Q: The target is the methylated-DNA-[protein]-cysteine S-methyltransferase DNA binding domain-containing protein from Corynebacterium.

Target sequence: MGTDCSQHVPLSDLTERVLADVDTIPSGAVTTYGDIARRVGCGARHVGSIMRRYGALTAWWRVVRADGTLAVADRAIEHWDRENIAHNGKRVDLSQCYYQP

Starting nanobody sequence: QLQLQESGPGLVKPSETLSLTCTVSGGSSRTEHLYWSWIRQPPGKGLEWIGHIDHNGRTKYNPSLENRVTISVDTSKNQFSLKLSSVTAADTAVYYCARSFHNPFGELVIDYRGQGTLVTVSS

Co-folded model of the target and the binder:
């Protein structure tokens, strides 16, 4: 139990915009932290922080690094399989599932 | 901005029921993955999770307290409540309401907590 409410950043307009952006990704498609950052107008590092903390409120398994990796790939496998996202257990194959809106 | 505020009597007699309400104001529209939680901190001790309730009214309680705890929600008032029956001096603590969810790593995150309210159990 580590969160101090007095210094906790509330769910900001930026956080809502990032989560809403991920909500637009269809089943079977993936995007990268950098692409979200470009679409919402912030840094990719900030998107990564938002997704680590709040990603469970959206389809976090559809957001990967530019090389297709994800820190929680082991927890994403079931989601990837269900959505037919091509992967090798550690890395999605972006050439087959990359979201281009 | 999300804010959580505890309210209720600060003094409760032994054997009676401690009753607190948390009023939720502001915040996110994403409610279906969230848990509304009660935690407490006895004087000089660490935080103890009491339990939580989700948006569907489903509860989970700390096994050490579960026979005395009821958490409920009143969505029309944006409030959730704690009742702890048969209190003793051991239940004296600062009580916090909180919002929580499991992150993608499966860890429980408390992202907002109220400022806390001291409840003293005393004759």
């Amino acid at each position: 139990m580590g969160t101090d409410c007095s210094q906790h950043v509330p769910l900001s307009d930026l956080t809502e915009r990032v989560l809403a952006d991920v909500d637009t990704i269809p089943s079977g498609a993936v995007t990268t932290y950098g692409d979200i950052a470009r679409r919402v107008g912030c840094g990719a590092r900030h998107v990564g922080s938002i997704m680590r903390r709040y990603g469970a409120l959206t389809a976090w398994w559809r957001v990967v690094r530019a090389d297709g990796t994800l820190a929680v790939a082991d927890r994403a496998i079931e989601h990837w399989d269900r959505e037919n996202i091509a992967h090798n257990g550690k890395r999605v194959d972006l050439s087959q599932c990359y979201y281009q809106p | 901005q999300l804010q959580l505020q505890e309210s209720g009597p600060g003094l409760v007699k032994p054997s009676e029921t401690l009753s607190l309400t948390c009023t939720v104001s502001g915040g996110s529209s994403r409610t279906e993955h969230l848990y509304w939680s009660w935690i407490r901190q006895p004087p000089g001790k660490g935080l103890e999770w009491i339990g939580h309730i989700d948006h569907n009214g489903r509860t989970k309680y700390n096994p050490s307290l579960e026979n005395r705890v009821t958490i409920s929600v009143d969505t029309s008032k944006n409030q959730f409540s704690l009742k702890l029956s048969s209190v003793t001096a051991a239940d004296t603590a600062v009580y916090y309401c909180a919002r929580s969810f499991h992150n993608p790593f499966g860890e429980l995150v408390i992202d907002y907590r109220g400022q806390g309210t001291l409840v003293t159990v005393s004759s």

A: Every structure and binding effect discussed here is computed rather than measured.

Q: The first step is P104W in the binder's CDR3, with residues numbered sequentially along each chain. Is this variant a poorer binder than the starting design?

A: Yes, it is predicted to be poorer. P104 rests against target G55, A56 and W60, whereas the tryptophan variant has no reliable bound structure. A compact ring probably fits this spot better than a bulky indole, and proline may also brace the loop. The starting design remains the parent sequence.

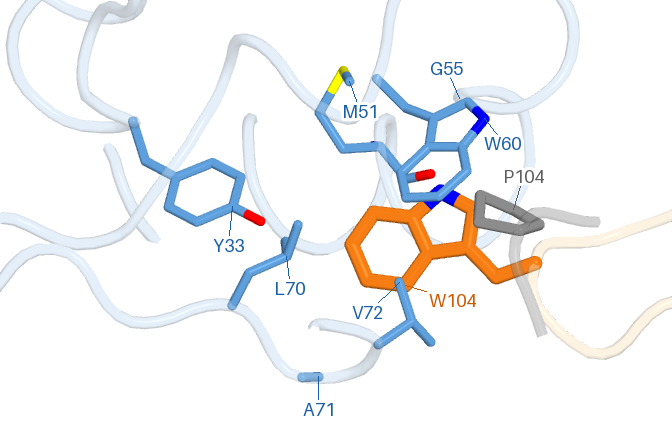
P104W near target G55, W60 and V72, with the old side chain in gray, the new one in orange and target residues in blue. Only one of the repeated predictions is pictured each time, with dashes for its possible hydrogen bonds; the discussion ignores those that don't recur across predictions.

Q: In what direction, if any, does H33Y in CDR1 move binding?

A: Predicted binding stays about where it is. H33 only grazes target A56, while tyrosine lies against target L57. That contact brings no clear benefit by itself, so the replacement is not kept.

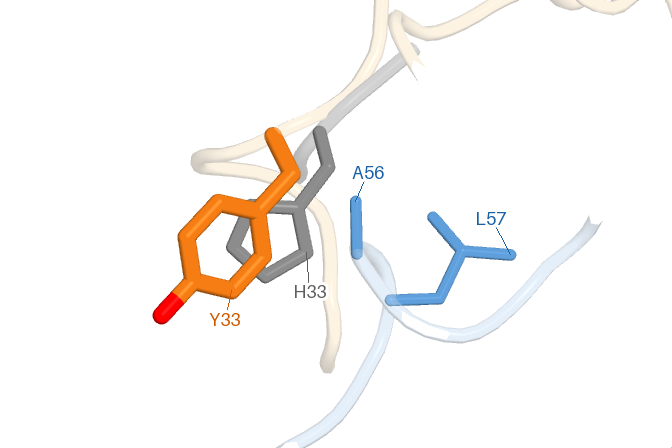
H33Y beside target A56 and L57.

Q: Do F101V and N103D, together in CDR3, raise, lower or preserve binding?

A: They lower it in the prediction. F101 lies against target R53 and Y54, and N103 brushes target R52, R53 and A56. With both replaced, the binder cannot be placed with confidence. Valine may be too short to cover Y54, but its effect cannot be separated from that of the new negative charge.

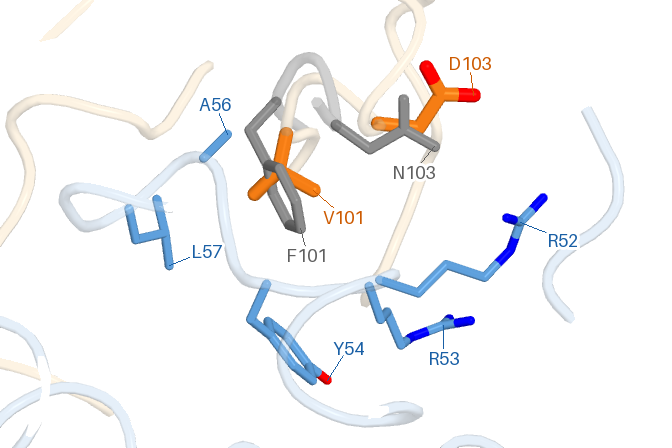
F101V and N103D laid onto the parent pose, near target R52, R53, Y54, A56 and L57.

Q: Does F101E reduce binding?

A: Yes, it is expected to. The phenylalanine's contacts with target R53 and Y54 give way to an uncertain pose. Although glutamate could in principle pair with the arginine, the result suggests that this position needs a nonpolar surface more than a charge.

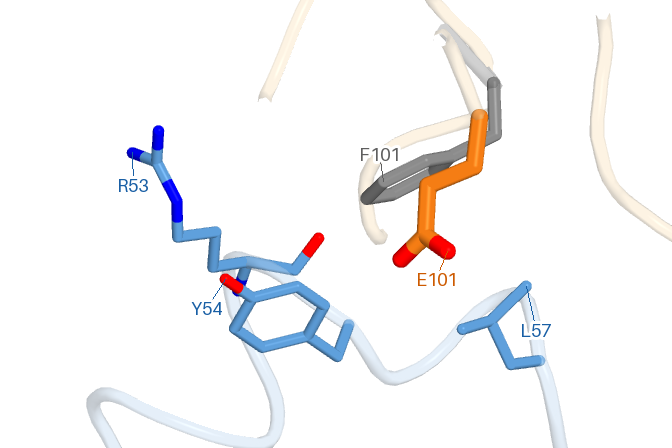
F101E laid onto the parent pose, with target R53, Y54 and L57.

Q: Does combining H33Y with F105Y in CDR3 loosen the binder's hold?

A: No, the modelled hold becomes firmer, and both replacements enter the parent sequence. Position 33 again trades a glancing touch on target A56 for contact with L57. Y105 keeps the phenylalanine's contacts with target R52, A71 and V72, adding a hydrogen bond to R52 and a backbone hydrogen bond to R75. Since H33Y alone changes little, the gain seems to come from F105Y or from the pairing, though it need not rest on those new bonds.

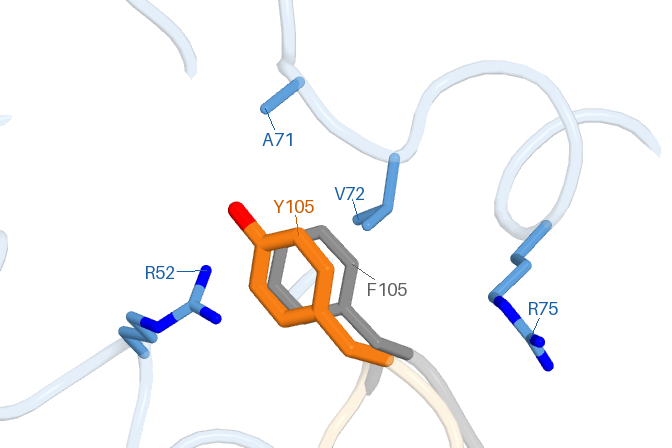
F105Y among target R52, A71, V72 and R75.

Q: Is the variant with L34F in CDR1 and V109I in CDR3 a poorer binder than this parent sequence?

A: No, it is predicted to be better, and both replacements carry forward. L34 scarcely reaches target L57, while phenylalanine settles against it. Isoleucine keeps the valine's contact with target R53, and binder Y33 gains contact with target A56. The larger nonpolar side chains plausibly fill the interface more fully, though neither can take sole credit.

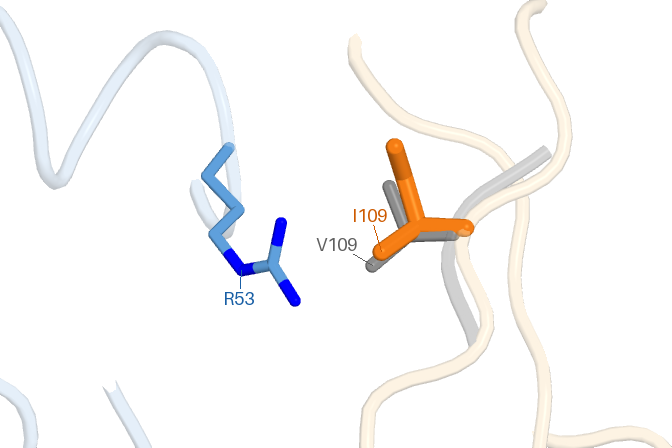
V109I beside target R53, with the old binder laid onto the new pose.

Q: Which way, if at all, does R30Q in CDR1 move binding?

A: Sharply downward, by the prediction. R30 lies against target L19 and L57, forms a salt bridge with target D23 and donates a hydrogen bond to the backbone of L57. With glutamine, no dependable pose emerges. Being shorter and neutral, it cannot supply the salt bridge, and it probably struggles to span the other contacts.

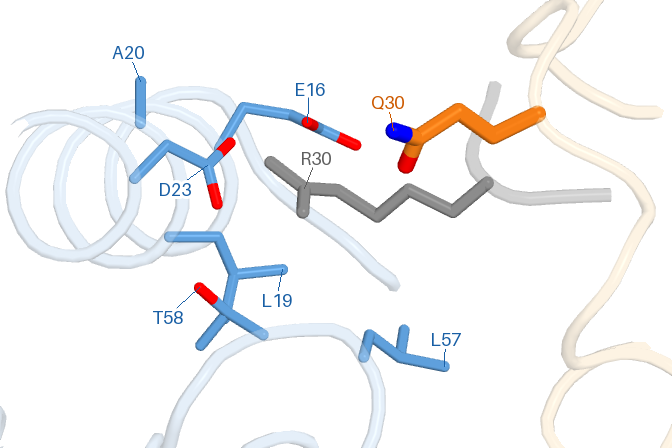
R30Q laid onto the parent pose, near target L19, D23, L57 and T58.

Q: Does F101L raise, lower or preserve binding?

A: It raises computed binding and joins the parent sequence. The phenylalanine at this stage touches target Y54 and L57, while leucine keeps only Y54. Nearby, binder I110 gains a backbone hydrogen bond to target R53, and binder D111 gains a hydrogen bond to Y54. Leucine may preserve enough nonpolar contact while letting its neighbors settle more favorably.

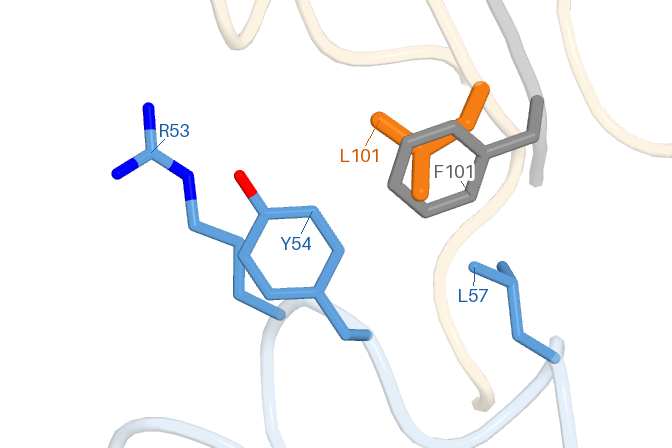
F101L with target R53, Y54 and L57.

Q: Does D111E in CDR3 reduce binding?

A: Yes, predicted binding falls, so aspartate stays. Both side chains rest against target Y54 and hydrogen-bond to it. The variant even adds a backbone hydrogen bond from E111 to target R53 and a contact between binder L101 and target L57. These contacts do not explain the loss, although a longer, more flexible side chain could cost more to hold in place.

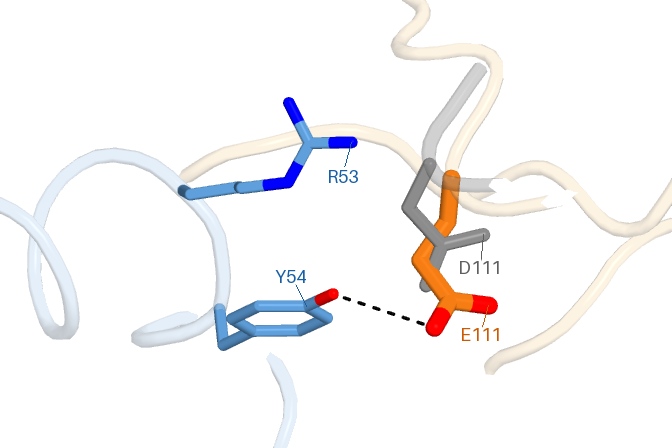
D111E beside target R53 and Y54.

Q: The next step pairs R30F with Y105F. Does it weaken the hold on the target?

A: Yes, the modelled hold is far weaker. In the parent sequence, R30 ties into target L19, D23 and L57, and Y105 now rests on target R52 and V72. The variant has no trustworthy pose. Losing the salt bridge is a plausible cause, given R30Q, but this step does not separate the two replacements.

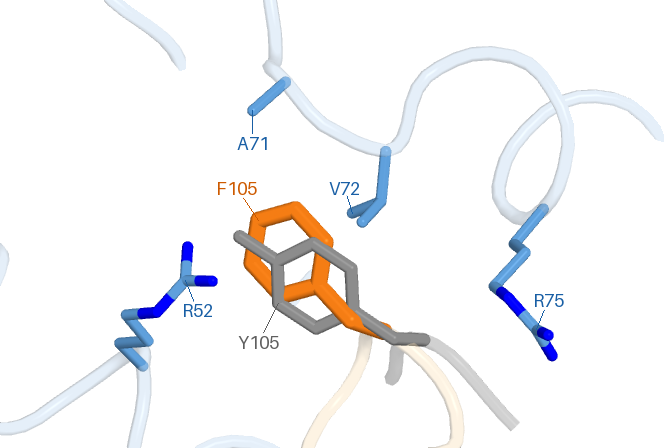
Y105F near target R52, A71, V72 and R75.

Q: Is the variant carrying F34L and D111W a poorer binder than the parent sequence?

A: Yes, it is predicted to be much poorer. F34 normally meets target L57 and D111 hydrogen-bonds to target Y54, but the variant's placement is unresolved. Reduced packing at position 34, crowding at position 111 or both could be responsible.

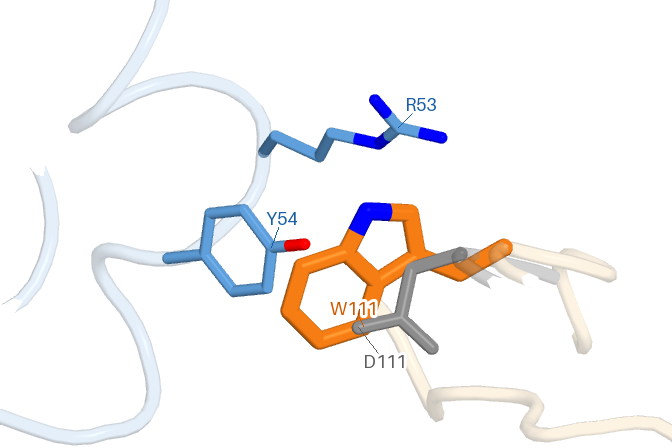
D111W laid onto the parent pose, beside target R53 and Y54.

Q: In what direction, if any, does D111L alone move binding?

A: Steeply downward in the prediction. Leucine still touches target Y54 but cannot make the aspartate's hydrogen bond, and the pose shifts. Binder L101 moves from target Y54 to L57, and binder P104 loses target A56. Binder Y105 gains contact with target A71, and binder E107 forms a salt bridge with target R52, without making up the difference. The short, polar aspartate appears to help keep the loop aligned.

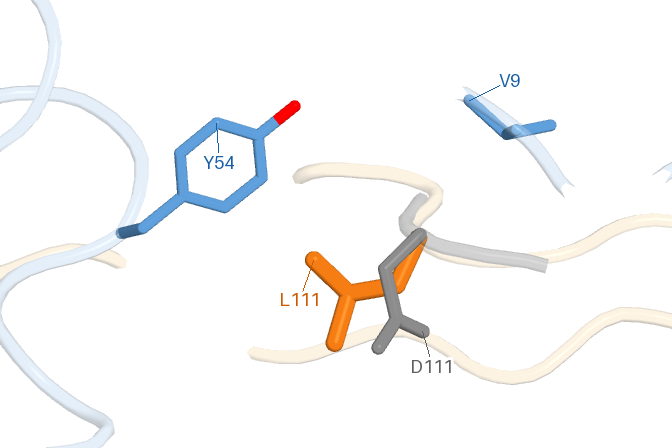
D111L near target V9 and Y54, with the old binder laid onto the new pose.

Q: Do N103H and Y105F together raise, lower or preserve binding?

A: They greatly lower computed binding. N103 skims target R52, R53 and A56, and Y105 sits against target R52 and V72, but no convincing complex emerges once both change. Histidine may be awkward in the space asparagine occupies, although such light contacts say little about the cause.

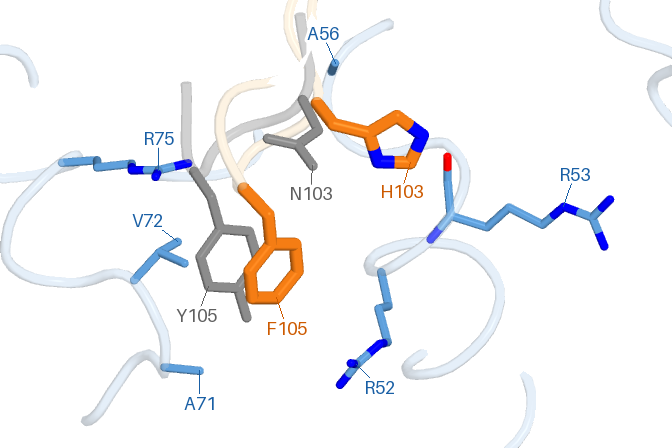
Y105F and N103H among target R52, R53, A56, A71, V72 and R75.

Q: Does Y33F together with Y105W reduce binding?

A: No, predicted binding holds about level, and the parent sequence is unchanged. F33 keeps the contact with target L57, and W105 keeps those with target R52 and V72, though binder P104 loses target A56. At least in combination, these positions seem to accept other aromatic rings.

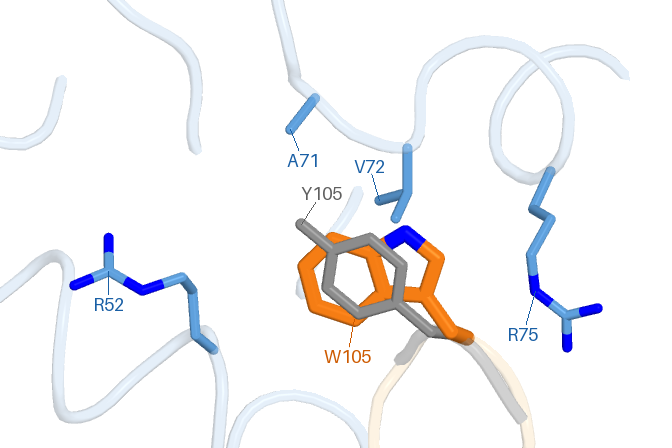
Y105W with target R52, A71, V72 and R75.

Q: Does R30V, combined with R99M in CDR3, loosen the binder's grip?

A: Yes, the expected grip is much looser. R30 engages target L19, D23 and L57, whereas R99 only just reaches target Y54. Without the two arginines, the binder cannot be reliably positioned. Valine has neither the length nor the charge to pair with D23, which fits the other results at position 30, but R99M may contribute too.

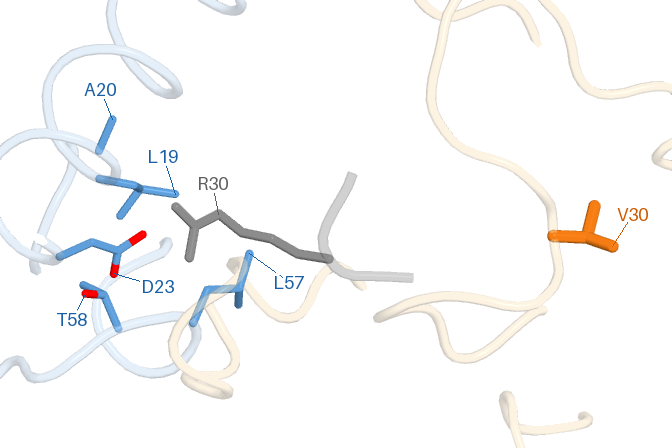
R30V laid onto the parent pose, near target L19, D23 and L57.

Q: Is the variant with only Y105F a poorer binder than the parent sequence?

A: No, it is predicted to be about equivalent, and tyrosine stays. The ring's contacts change from target R52 and V72 to A71 and V72, so the hydroxyl appears dispensable in this background. That points to R30F and N103H as the likelier causes of the large losses when each accompanies Y105F.

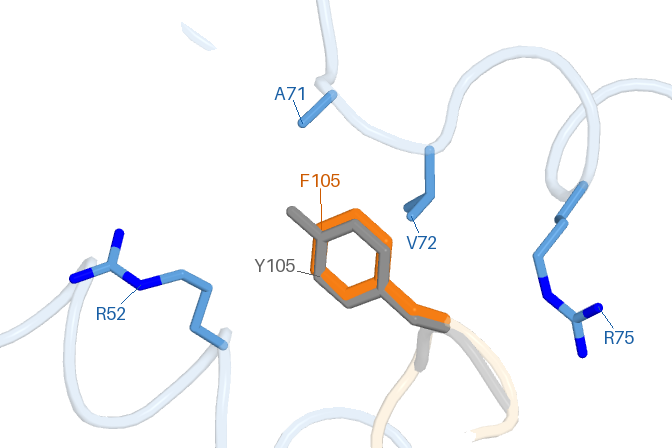
Y105F beside target R52, A71, V72 and R75.

Q: Which way, if at all, does binding move with R30T plus G106S in CDR3?

A: Far downward, as modelled. Threonine gives up the arginine's contacts with target L19, D23 and L57 and finds no lasting partner. Serine hydrogen-bonds to target R75, which the glycine hardly touches. The pose also shifts: binder L101 trades target Y54 for L57, and binder Y105 gains target A71, while binder P104 and D111 lose their hydrogen bonds to R75 and Y54, respectively. The serine's new bond apparently cannot offset these losses.

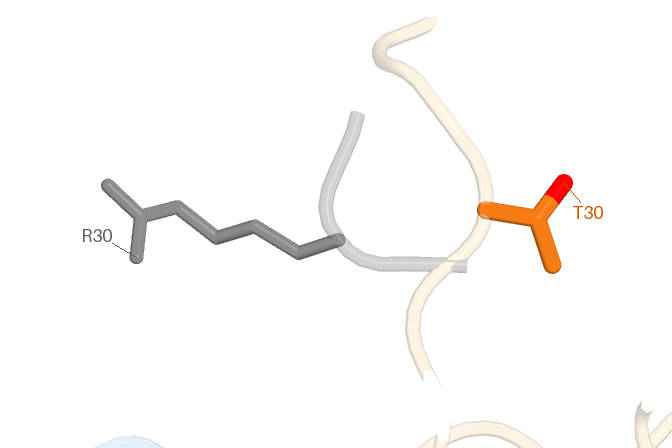
R30T with the old binder laid onto the new pose and no target residue near enough to draw.

Q: Do R99Q and G106P raise, lower or preserve binding?

A: They lower predicted binding severely. R99 and G106 make only faint contact with target Y54 and R75, respectively, yet the variant has no well-defined pose. Those contacts hardly account for the drop. Proline may forbid a loop shape that glycine allows, or R99 may support the loop, and this step cannot distinguish the two.

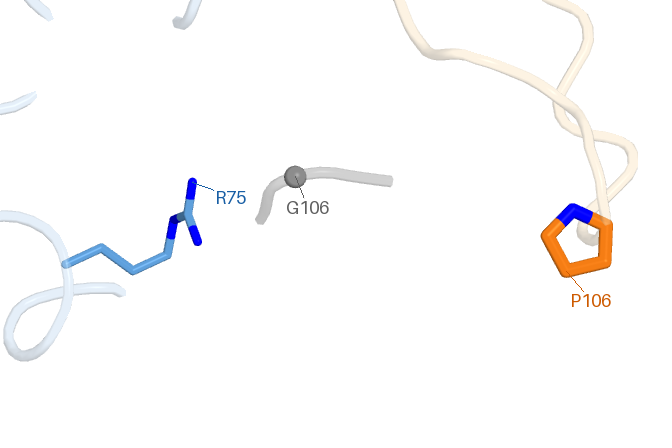
G106P laid onto the parent pose, beside target R75.

Q: Does P104A together with D111G reduce binding?

A: Yes, computed binding falls a long way. P104 fits against target G55, A56 and W60 and makes a backbone hydrogen bond to target R75, while D111 bonds to target Y54. Where the variant sits is uncertain. Both replacements remove contact surface and free the backbone, so either could unsettle CDR3.

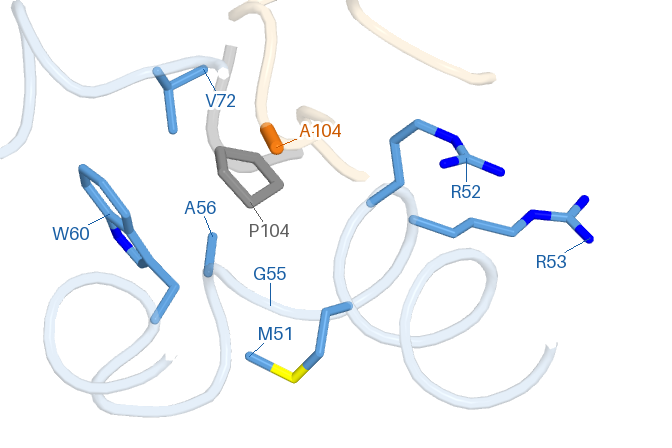
P104A laid onto the parent pose, near target G55, A56, W60 and V72.

Q: Which design comes out best overall?

A: It is the parent sequence carrying H33Y, L34F, F101L, F105Y and V109I. It is predicted to bind far better than the starting design, and its interface is modelled with confidence.

Final sequence: QLQLQESGPGLVKPSETLSLTCTVSGGSSRTEYFYWSWIRQPPGKGLEWIGHIDHNGRTKYNPSLENRVTISVDTSKNQFSLKLSSVTAADTAVYYCARSLHNPYGELIIDYRGQGTLVTVSS

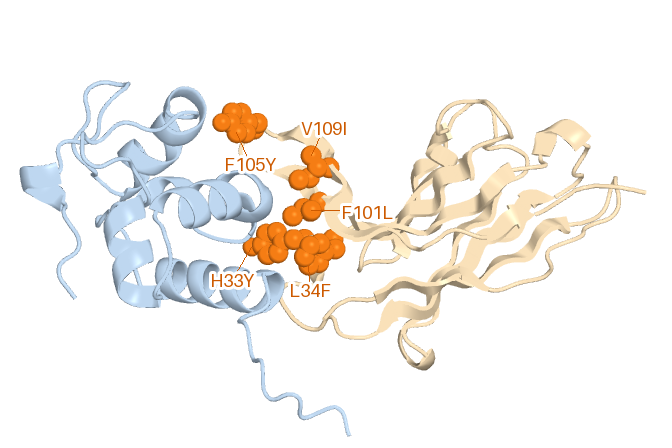
The whole final complex, with the target in pale blue, the binder in pale orange and side chains that differ from the start as orange spheres.

Q: What does this target want from a binder?

A: In CDR1, the predictions favor arginine at position 30, long enough to lie along target L19 and L57 and charged to pair with D23. Aromatic rings at binder positions 33 and 34 add packing around L57, although neither is shown to help alone.

In CDR3, they favor leucine at 101 and a short, hydrogen-bonding aspartate at 111, both against target Y54. Proline at 104 suits the target's G55, A56 and W60 patch. Position 105 presents an aromatic ring to target V72, with some latitude over which ring. Isoleucine at 109 and a backbone hydrogen bond from 110 engage target R53.

The predictions argue against replacing binder R30, putting glutamate at 101 or tryptophan at 104, and lengthening D111 or making it nonpolar. They also suggest caution at binder R99, N103 and G106. These residues make little contact, yet every variant that changes one is predicted to bind worse, though always alongside another replacement.